User: What surface does this 72-residue minibinder cover on its target, the bacteriophage T5 Orf172 DNA-binding domain-containing protein from the Terrabacteria group?

Target: MQNGKAGNIYIISNLGSFGDNVFKIGMTRRLDPQERVDELGDASVPFRFDVHSFIFSEDAVSLEFKLHEIFNNKRVNKVNLRKEFFNVSIDELEKAVFELEPTAEFNRTMAAEEYWQSLSSDGNYVSMNSDSSGDDEDEPDSVFETATFSN

Starting binder: SNMTPEERKAFGRRIFDELKRVAPEEQSPDLAILFHDLHEAALDAAEPEEVEAIEQKILRVMREEEAARAAQ

Predicted complex (target, then binder):
């Protein structure tokens, strides 16, 4: 089934770059929304974004608009409406997400995975011990979260 | 604009790199957000006018922050 409005909302943060309580709310039609998020972080920030939610919607255009309108008075630069950054608490954000999309999943954790990966650079950590590091994951994979879902 | 999408991406990337070269080593959150917006605009092959508008905001914020530091 084709739907030109379908896509994923992504809700992301970057503690090291933007500080606490700053979140980006965007939308992508890519099949894998993580690819869009990775691309956004590639050259512009020292660490990758933390992902709090990917929300699939058959009308993602409308869902993004509604989220932006709820937080319009919290937009980081109110003069430029193209800015998708909002100065809000994670509690307010999660509440709004569940009001608009009750089946959504929301991750409150600021994992900062890219920071931990920079400490695990290739050549340096091999000499310690090859058998037991809990730091081997290259990125958290949120795809599995959808398995907990549905009704 | 008469530019191709690839030319627009290259233009935005060039402006980003030029600004990064003169930007402070430690960036305020406001500057970090603007550099992110410029990066996103370049990725999306935004028109040069949009790229230049973000550039002017970055330059203004850098000037304002430098002036605030000098006044202390």
């Amino acid at each position: 089934m084709q739907n030109g409005k379908a896509g994923n909302i992504y809700i992301i943060s970057n503690l090291g770059s933007f500080g606490d309580n700053v979140f980006k709310i965007g939308m992508t039609r890519r099949l894998d929304p993580q690819e869009r998020v990775d691309e956004l972080g590639d050259a512009s920030v020292p660490f990758r974004f933390d992902v709090h939610s990917f929300i699939f919607s058959e009308d993602a255009v409308s869902l993004e608009f509604k989220l932006h309108e709820i937080f319009n008075n919290k937009r980081v630069n109110k003069v430029n409406l193209r800015k998708e950054f909002f100065n809000v608490s994670i509690d307010e954000l999660e509440k709004a997400v569940f009001e608009l999309e009750p089946t959504a999943e929301f991750n409150r954790t600021m994992a900062a995975e890219e920071y931990w990966q920079s400490l695990s650079s290739d050549g340096n950590y091999v000499s310690m011990n090859s058998d037991s590091s809990g730091d081997d994951e290259d990125e958290p994979d949120s795809v599995f979260e959808t398995a907990t879902f549905s009704n | 604009s008469n530019m191709t999408p690839e030319e627009r991406k290259a233009f935005g990337r060039r402006i980003f790199d030029e600004l990064k070269r003169v930007a402070p080593e430690e960036q305020s959150p406001d500057l970090a957000i603007l550099f992110h917006d410029l990066h996103e605009a370049a990725l999306d092959a935004a028109e040069p006018e949009e790229v230049e508008a973000i550039e002017q905001k970055i330059l203004r914020v850098m000037r304002e922050e430098e002036a605030a530091r000098a006044a202390q």

Advisor: Mainly through its second helix, it covers a hydrophobic patch formed by target Phe18, Leu40, Phe49 and Phe85, bordered by positively charged Lys24, Arg36 and Arg82. All structures and outcomes here come from computation, not from an assay. Changed residues always belong to the binder, and those they touch belong to the target.

User: Briefly, what does F16E+L34N+D37A+L43Q do to binding?

Advisor: It is predicted to impair it severely, leaving no reliable pose. Phe16 in helix 1 rests on target Ser44, and Leu43 in helix 2 on Glu39 and Leu40, while Leu34 and Asp37 make little or no contact. Making three hydrophobic residues polar may weaken both interface and fold.

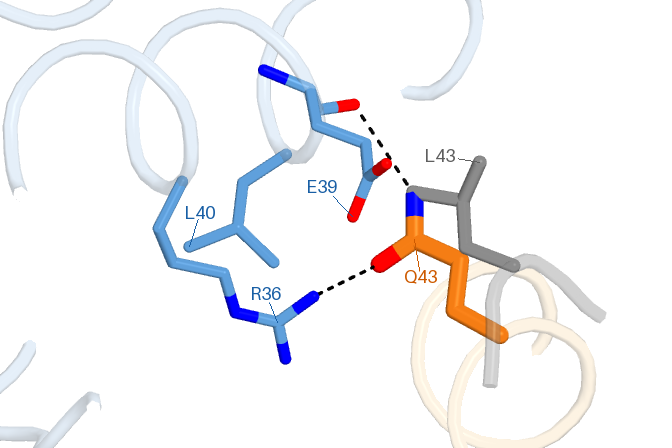
L43Q near target Arg36, Glu39 and Leu40, with the old side chain gray, the new orange and target residues blue. Only one of the repeated predictions is pictured each time, with dashes for its possible hydrogen bonds; the description keeps to bonds found in a majority of the models.

User: Rate A32S as a modification.

Advisor: Very harmful, most likely: the model cannot place this candidate confidently. Ala32 in helix 2 lies against target Phe18. An added hydroxyl may fit poorly in this particular arrangement, though one contact hardly explains so large a drop.

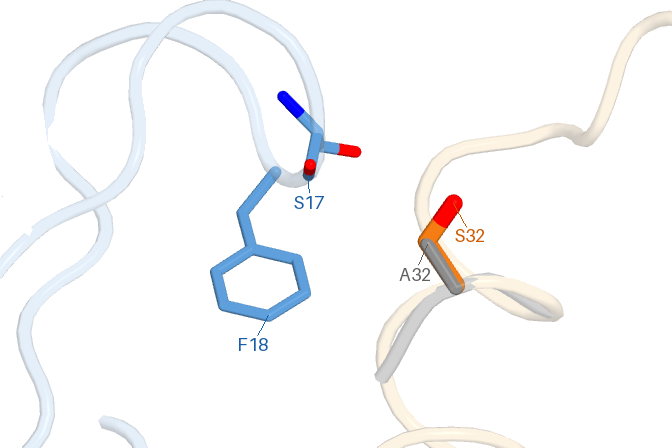
A32S overlaid on the earlier pose, beside target Ser17 and Phe18.

User: Is A32G+E40K+L43M+E50S harmful or helpful?

Advisor: Very harmful, apparently, with no dependable pose predicted. Glu40 forms salt bridges with target Lys24 and Arg36, so lysine there plausibly brings repulsion. Glu50's bridge to Arg82 also goes, and the packing at 32 and 43 is altered, so the blame cannot be assigned.

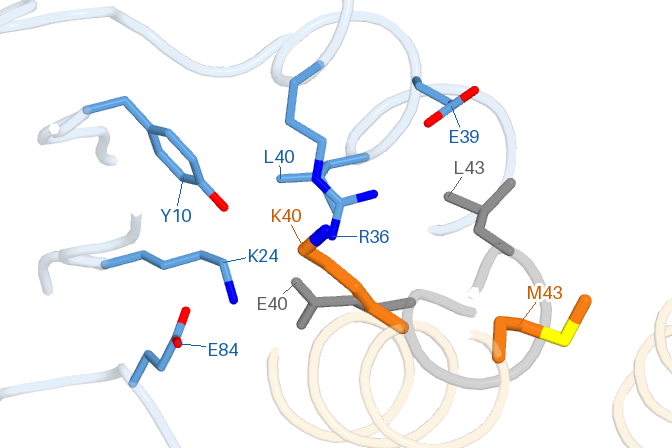
E40K and L43M overlaid on the earlier pose, near target Lys24, Arg36, Glu39 and Leu40.

User: Briefly, M62Y and binding?

Advisor: It improves predicted binding, making this the best design so far. Neither methionine nor tyrosine at this helix 3 position touches the target steadily. The pose shifts, but the contacts do not explain the gain.

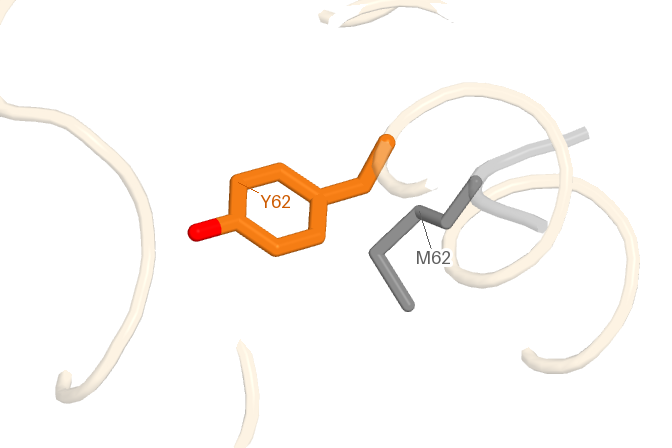
M62Y, with no target residue close enough to draw.

User: Rate I33V+F35V+H39Q+K57R on top of that.

Advisor: Very harmful, most likely, and no convincing complex is modelled. Ile33 sits against target Phe18 and Phe85, while His39 touches Leu40 and Ser44 and hydrogen-bonds to Glu39's backbone. Phe35 and Lys57 only graze the target. Two new valines may underfill the packing and weaken helix 2.

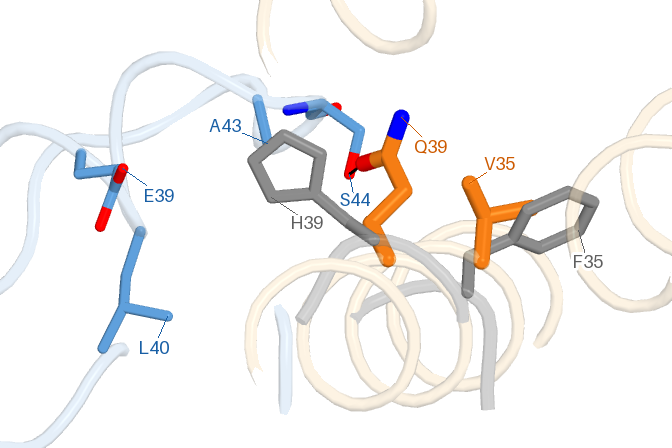
H39Q and F35V near target Glu39, Leu40, Ala43 and Ser44.

User: Is F16N+K20Q+I54V+K57I harmful or helpful?

Advisor: Very harmful, apparently; the predicted pose becomes unreliable. Phe16 covers target Ala43 and Ser44, Ile54 meets Lys83, and both lysines are peripheral. Losing the aromatic ring is a plausible cause, though it is not tested alone.

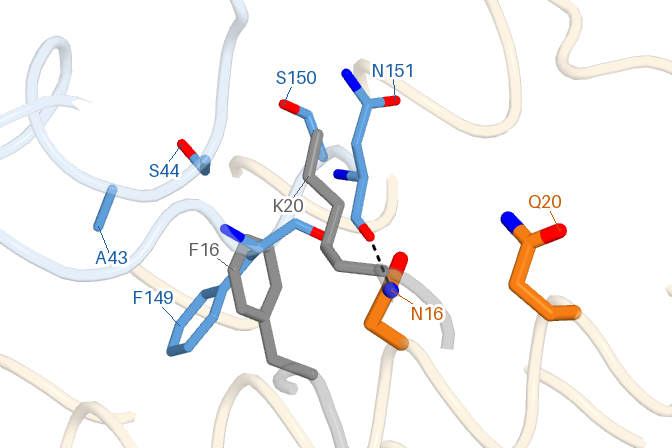
F16N and K20Q near target Ala43 and Ser44.

User: Briefly, V22T+E25S+A32S+D37S and binding?

Advisor: It improves predicted binding, and all four changes join Tyr62 in the best design so far. In a shifted pose, Ser32 keeps target Phe18 and gains a hydrogen bond to Ser17's backbone. Thr22 reaches Val143, Ser37 meets Arg82 where aspartate met Lys83, and Ser25 makes no steady contact. Binder Asp30, Ile33 and Leu34 also gain target Val79. A32S alone hurt the starting design, so its effect seems to depend on context, and no single change can take the credit.

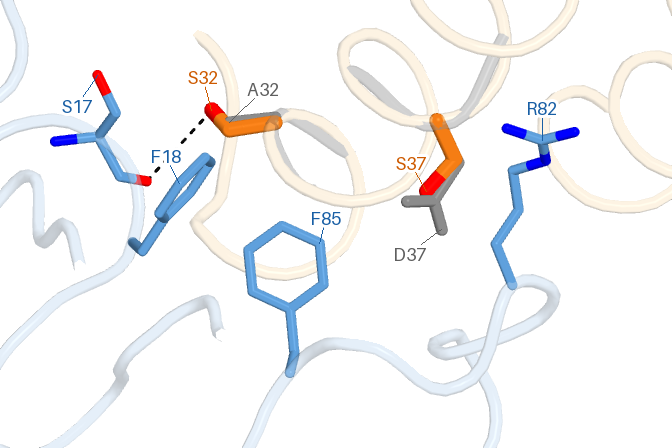
A32S and D37S near target Ser17, Phe18, Arg82 and Phe85, with the old binder overlaid on the new pose.

User: Rate H36F+L43I+D44E+E55R.

Advisor: Harmful, most likely, in the model. Phe36 keeps histidine's packing in the hydrophobic patch but cannot make its hydrogen bonds to target Lys24 and Ser44. Ile43 loses Leu40, Glu44 retains the bridges to Arg36 and Arg82, and Arg55 just brushes the target's tail. Binder Ser37 and Glu40 both lose target Arg82, so several losses may add up.

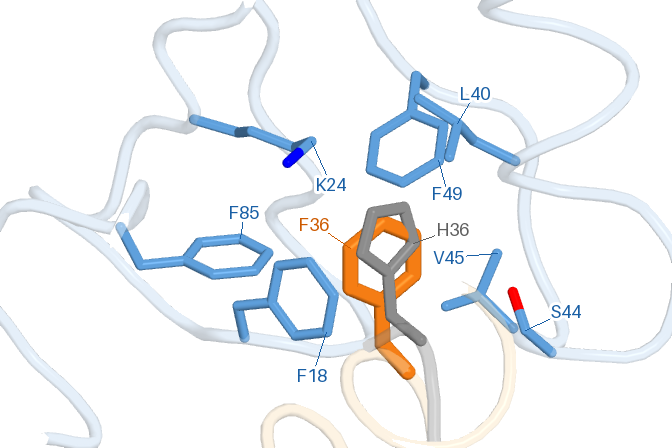
H36F among target Phe18, Lys24, Leu40, Ser44, Phe49 and Phe85.

User: Is I33F+S37N+K57Y+E66D harmful or helpful?

Advisor: Very harmful, apparently, with no trustworthy pose computed. Ile33 fits among target Phe18, Val79 and Phe85, where a ring may be too bulky. The changes also affect Ser37 against Arg82 and Lys57 against Leu81; Glu66 has no steady partner.

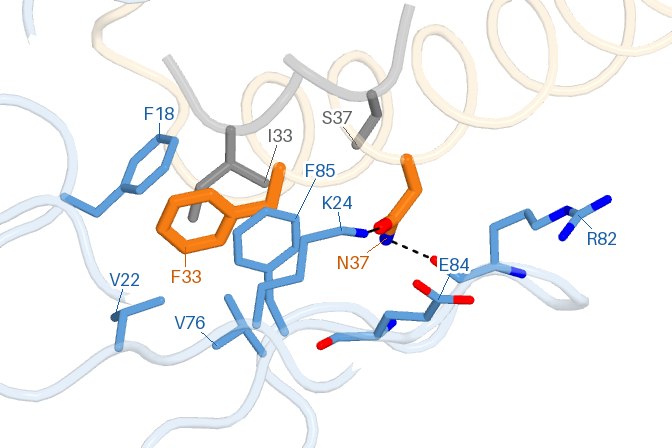
I33F and S37N near target Phe18, Arg82 and Phe85.

User: Briefly, L34Y+F35L+E50Q+Y62W and binding?

Advisor: Predicted binding is badly impaired, and the placement becomes uncertain. Leu34 lies on target Val79 and Leu81, and Tyr62 by now on Phe144, so larger rings may disturb either fit. Glutamine at 50 removes the charge paired with Arg82. Phe35 only skims Ser44.

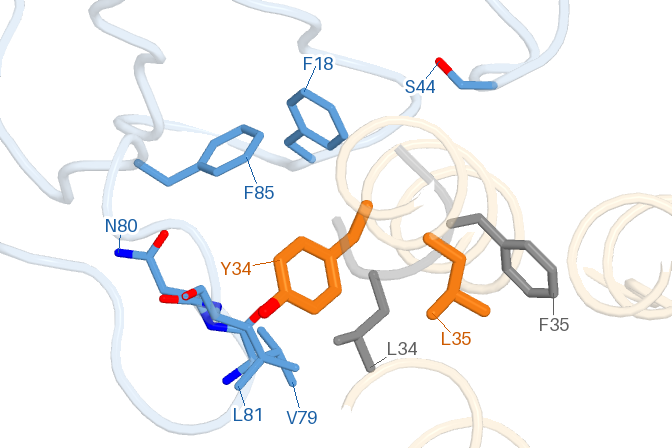
L34Y and F35L overlaid on the earlier pose, near target Ser44, Val79 and Leu81.

User: Rate S32T+I33V+E40I+R63S.

Advisor: Very harmful, most likely; the model finds no firm pose. Isoleucine cannot replace Glu40's salt bridges to target Lys24, Arg36 and Arg82. Branched threonine may also crowd Ser17 and Phe18, and valine offers less hydrophobic surface than Ile33. Arg63 is marginal to the interface.

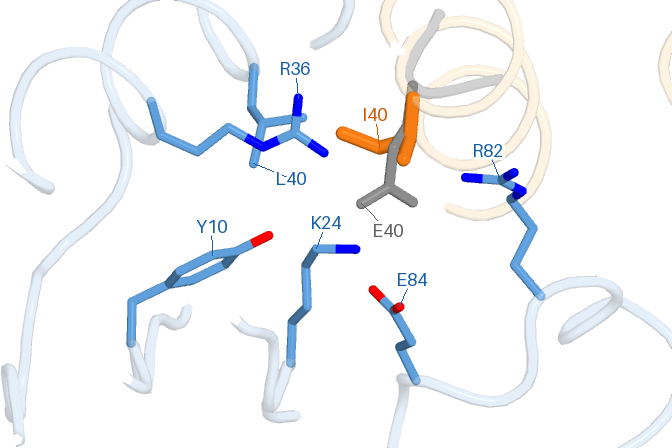
E40I overlaid on the earlier pose, near target Lys24, Arg36 and Arg82.

User: Is P29N+A46P+A53Y+E66A harmful or helpful?

Advisor: Very harmful, apparently, although a pose is still predicted. Asn29 keeps proline's contact with target Phe18, and the other three new residues have no steady partners. The binder shifts, gaining hydrogen bonds around target Ala43 and Ser44, but its Asp30 leaves Val79 and its Ser32 loses packing on Ser17. The new prolines and lost prolines involved may reshape the helix ends.

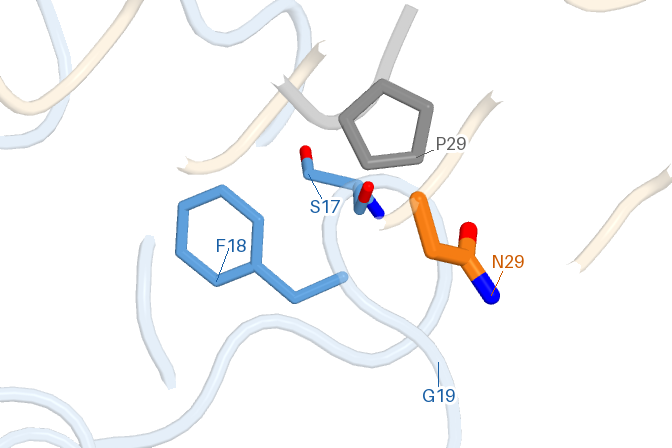
P29N beside target Ser17, Phe18 and Gly19.

User: Briefly, A46Y and binding?

Advisor: It is predicted to impair it severely, with no settled pose. Ala46, in the loop after helix 2, only grazes target Arg82. Tyrosine may crowd that region or distort the loop, but the contacts leave the cause open.

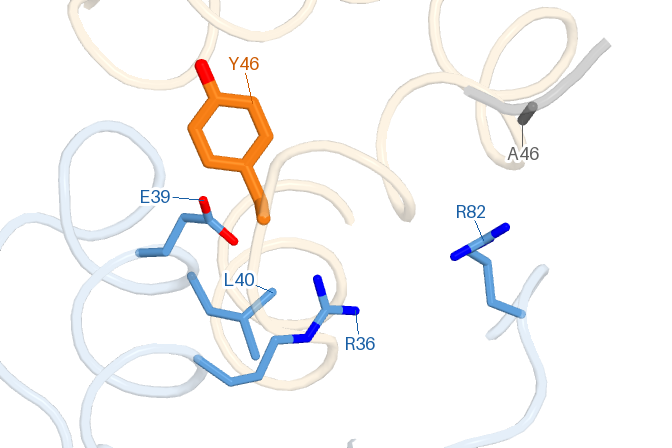
A46Y overlaid on the earlier pose, near target Arg36, Glu39, Leu40 and Arg82.

User: Rate H36S.

Advisor: Neutral, most likely, in the prediction, so His36 stays. Serine keeps only target Phe18, giving up the rest of the patch and both hydrogen bonds. The pose shifts: binder His39 gains a hydrogen bond to target Asp42's backbone, while binder Tyr62 leaves Phe144. Histidine's many contacts therefore seem dispensable here.

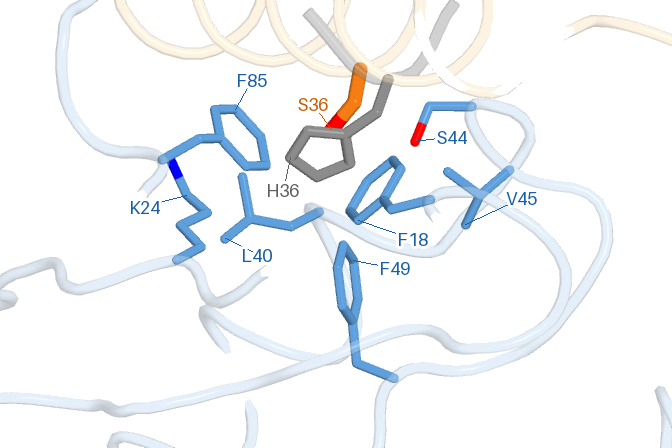
H36S among target Phe18, Lys24, Leu40, Phe49 and Phe85.

User: Is T22S+E40Q+I54L+E66K harmful or helpful?

Advisor: Very harmful, apparently, with no credible complex modelled. Glutamine keeps roughly Glu40's shape but lacks the charge that suits its three basic partners. Thr22's packing on target Val143 and Ile54's on Leu81 could suffer too, while position 66 has no steady contact.

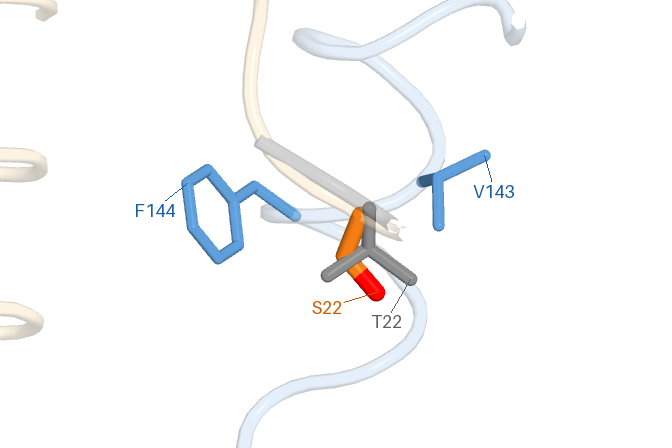
T22S overlaid on the earlier pose, beside target Val143 and Phe144.

User: Briefly, A23P and binding?

Advisor: It impairs predicted binding. Ala23, in the loop after helix 1, touches target Phe144, and proline does not. As the pose shifts, binder Tyr62 also loses Phe144, and binder His36 its hydrogen bond to Ser44. Proline's rigid backbone may redirect the loop, with new contacts elsewhere failing to compensate.

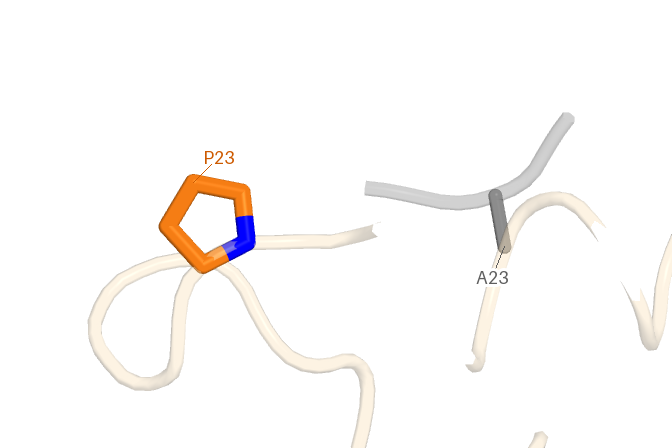
A23P with the old binder overlaid on the new pose and no target residue close enough to draw.

User: Rate D30M+H36E+S37V+A41K.

Advisor: Very harmful, most likely, and the model yields no secure pose. Glu36 would put a charge into the hydrophobic patch, plausibly costlier than a small neutral serine. Lys41 could repel target Arg82, which Ala41 and Ser37 both touch, and Asp30's contact with Val79 is also at stake.

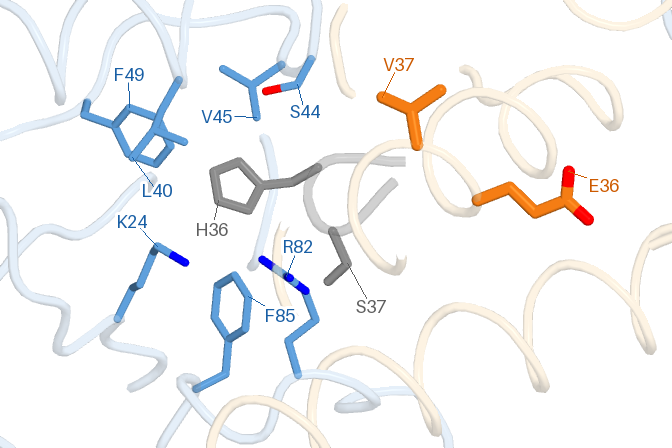
H36E and S37V overlaid on the earlier pose, near target Lys24, Leu40, Phe49, Arg82 and Phe85.

User: Is L19F+D30E+L34Y+E55D harmful or helpful?

Advisor: Very harmful, apparently, in a shifted predicted pose. Phe19 loses leucine's contact with target Phe149, Tyr34 loses Val79 and Leu81, and Glu30 trades Val79 for a faint touch on Val76. Position 55 stays unpartnered. Binder Ile33 also leaves Val79, and binder Ser32 stops packing on Ser17, suggesting that the bulkier residues unseat helix 2.

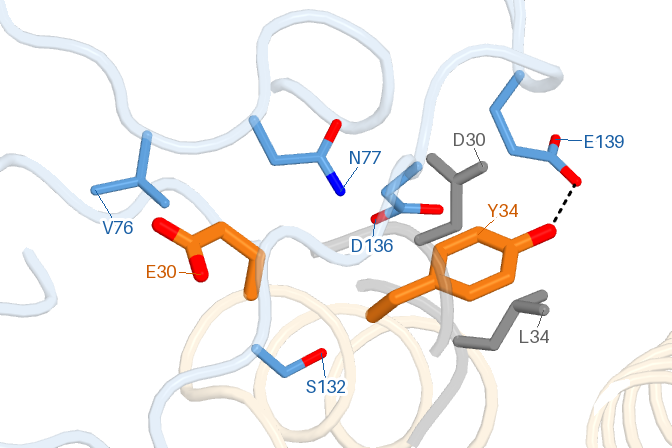
L34Y and D30E near target Val76 and Asn77, with the old binder overlaid on the new pose.

User: Which design comes out best, and what does this target want?

Advisor: The best carries V22T+E25S+A32S+D37S+M62Y, with a confidently modelled interface and better predicted binding than the start.

Final binder: SNMTPEERKAFGRRIFDELKRTAPSEQSPDLSILFHSLHEAALDAAEPEEVEAIEQKILRVYREEEAARAAQ

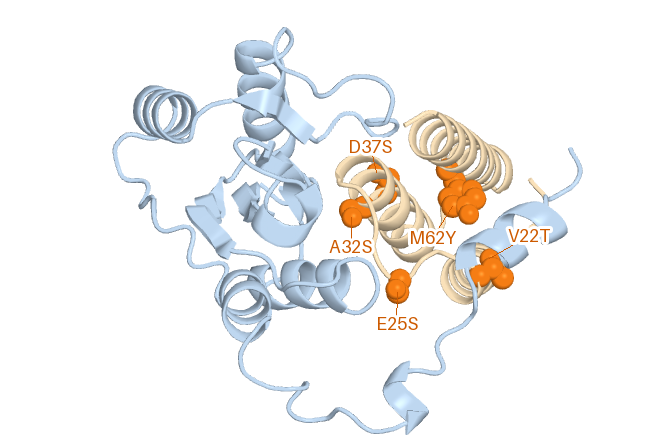
The final complex, target pale blue and binder pale orange, with side chains that differ from the start as orange spheres.

The predictions favor a helix 2 that combines aliphatic packing with negative charge. Binder Ile33 and Leu34 cover target Phe18, Phe85, Val79 and Leu81, while binder Glu40 and Asp44, with Glu50 in helix 3, pair with the target's Lys24, Arg36 and Arg82 cluster. Binder position 32 is best kept small, with serine favored only alongside its companion changes, and 36 accepts histidine or serine. Around these, binder Phe16 covers target Ala43 and Ser44, and binder Leu19, Thr22, Ala23 and Tyr62 meet the target's hydrophobic tail.

The clearest things to avoid are proline at binder position 23 and tyrosine at 46. Candidates that remove the acid at 40, put rings at 33 or 34, or replace Phe16 with a polar residue also fare badly in the predictions, though always with other changes present.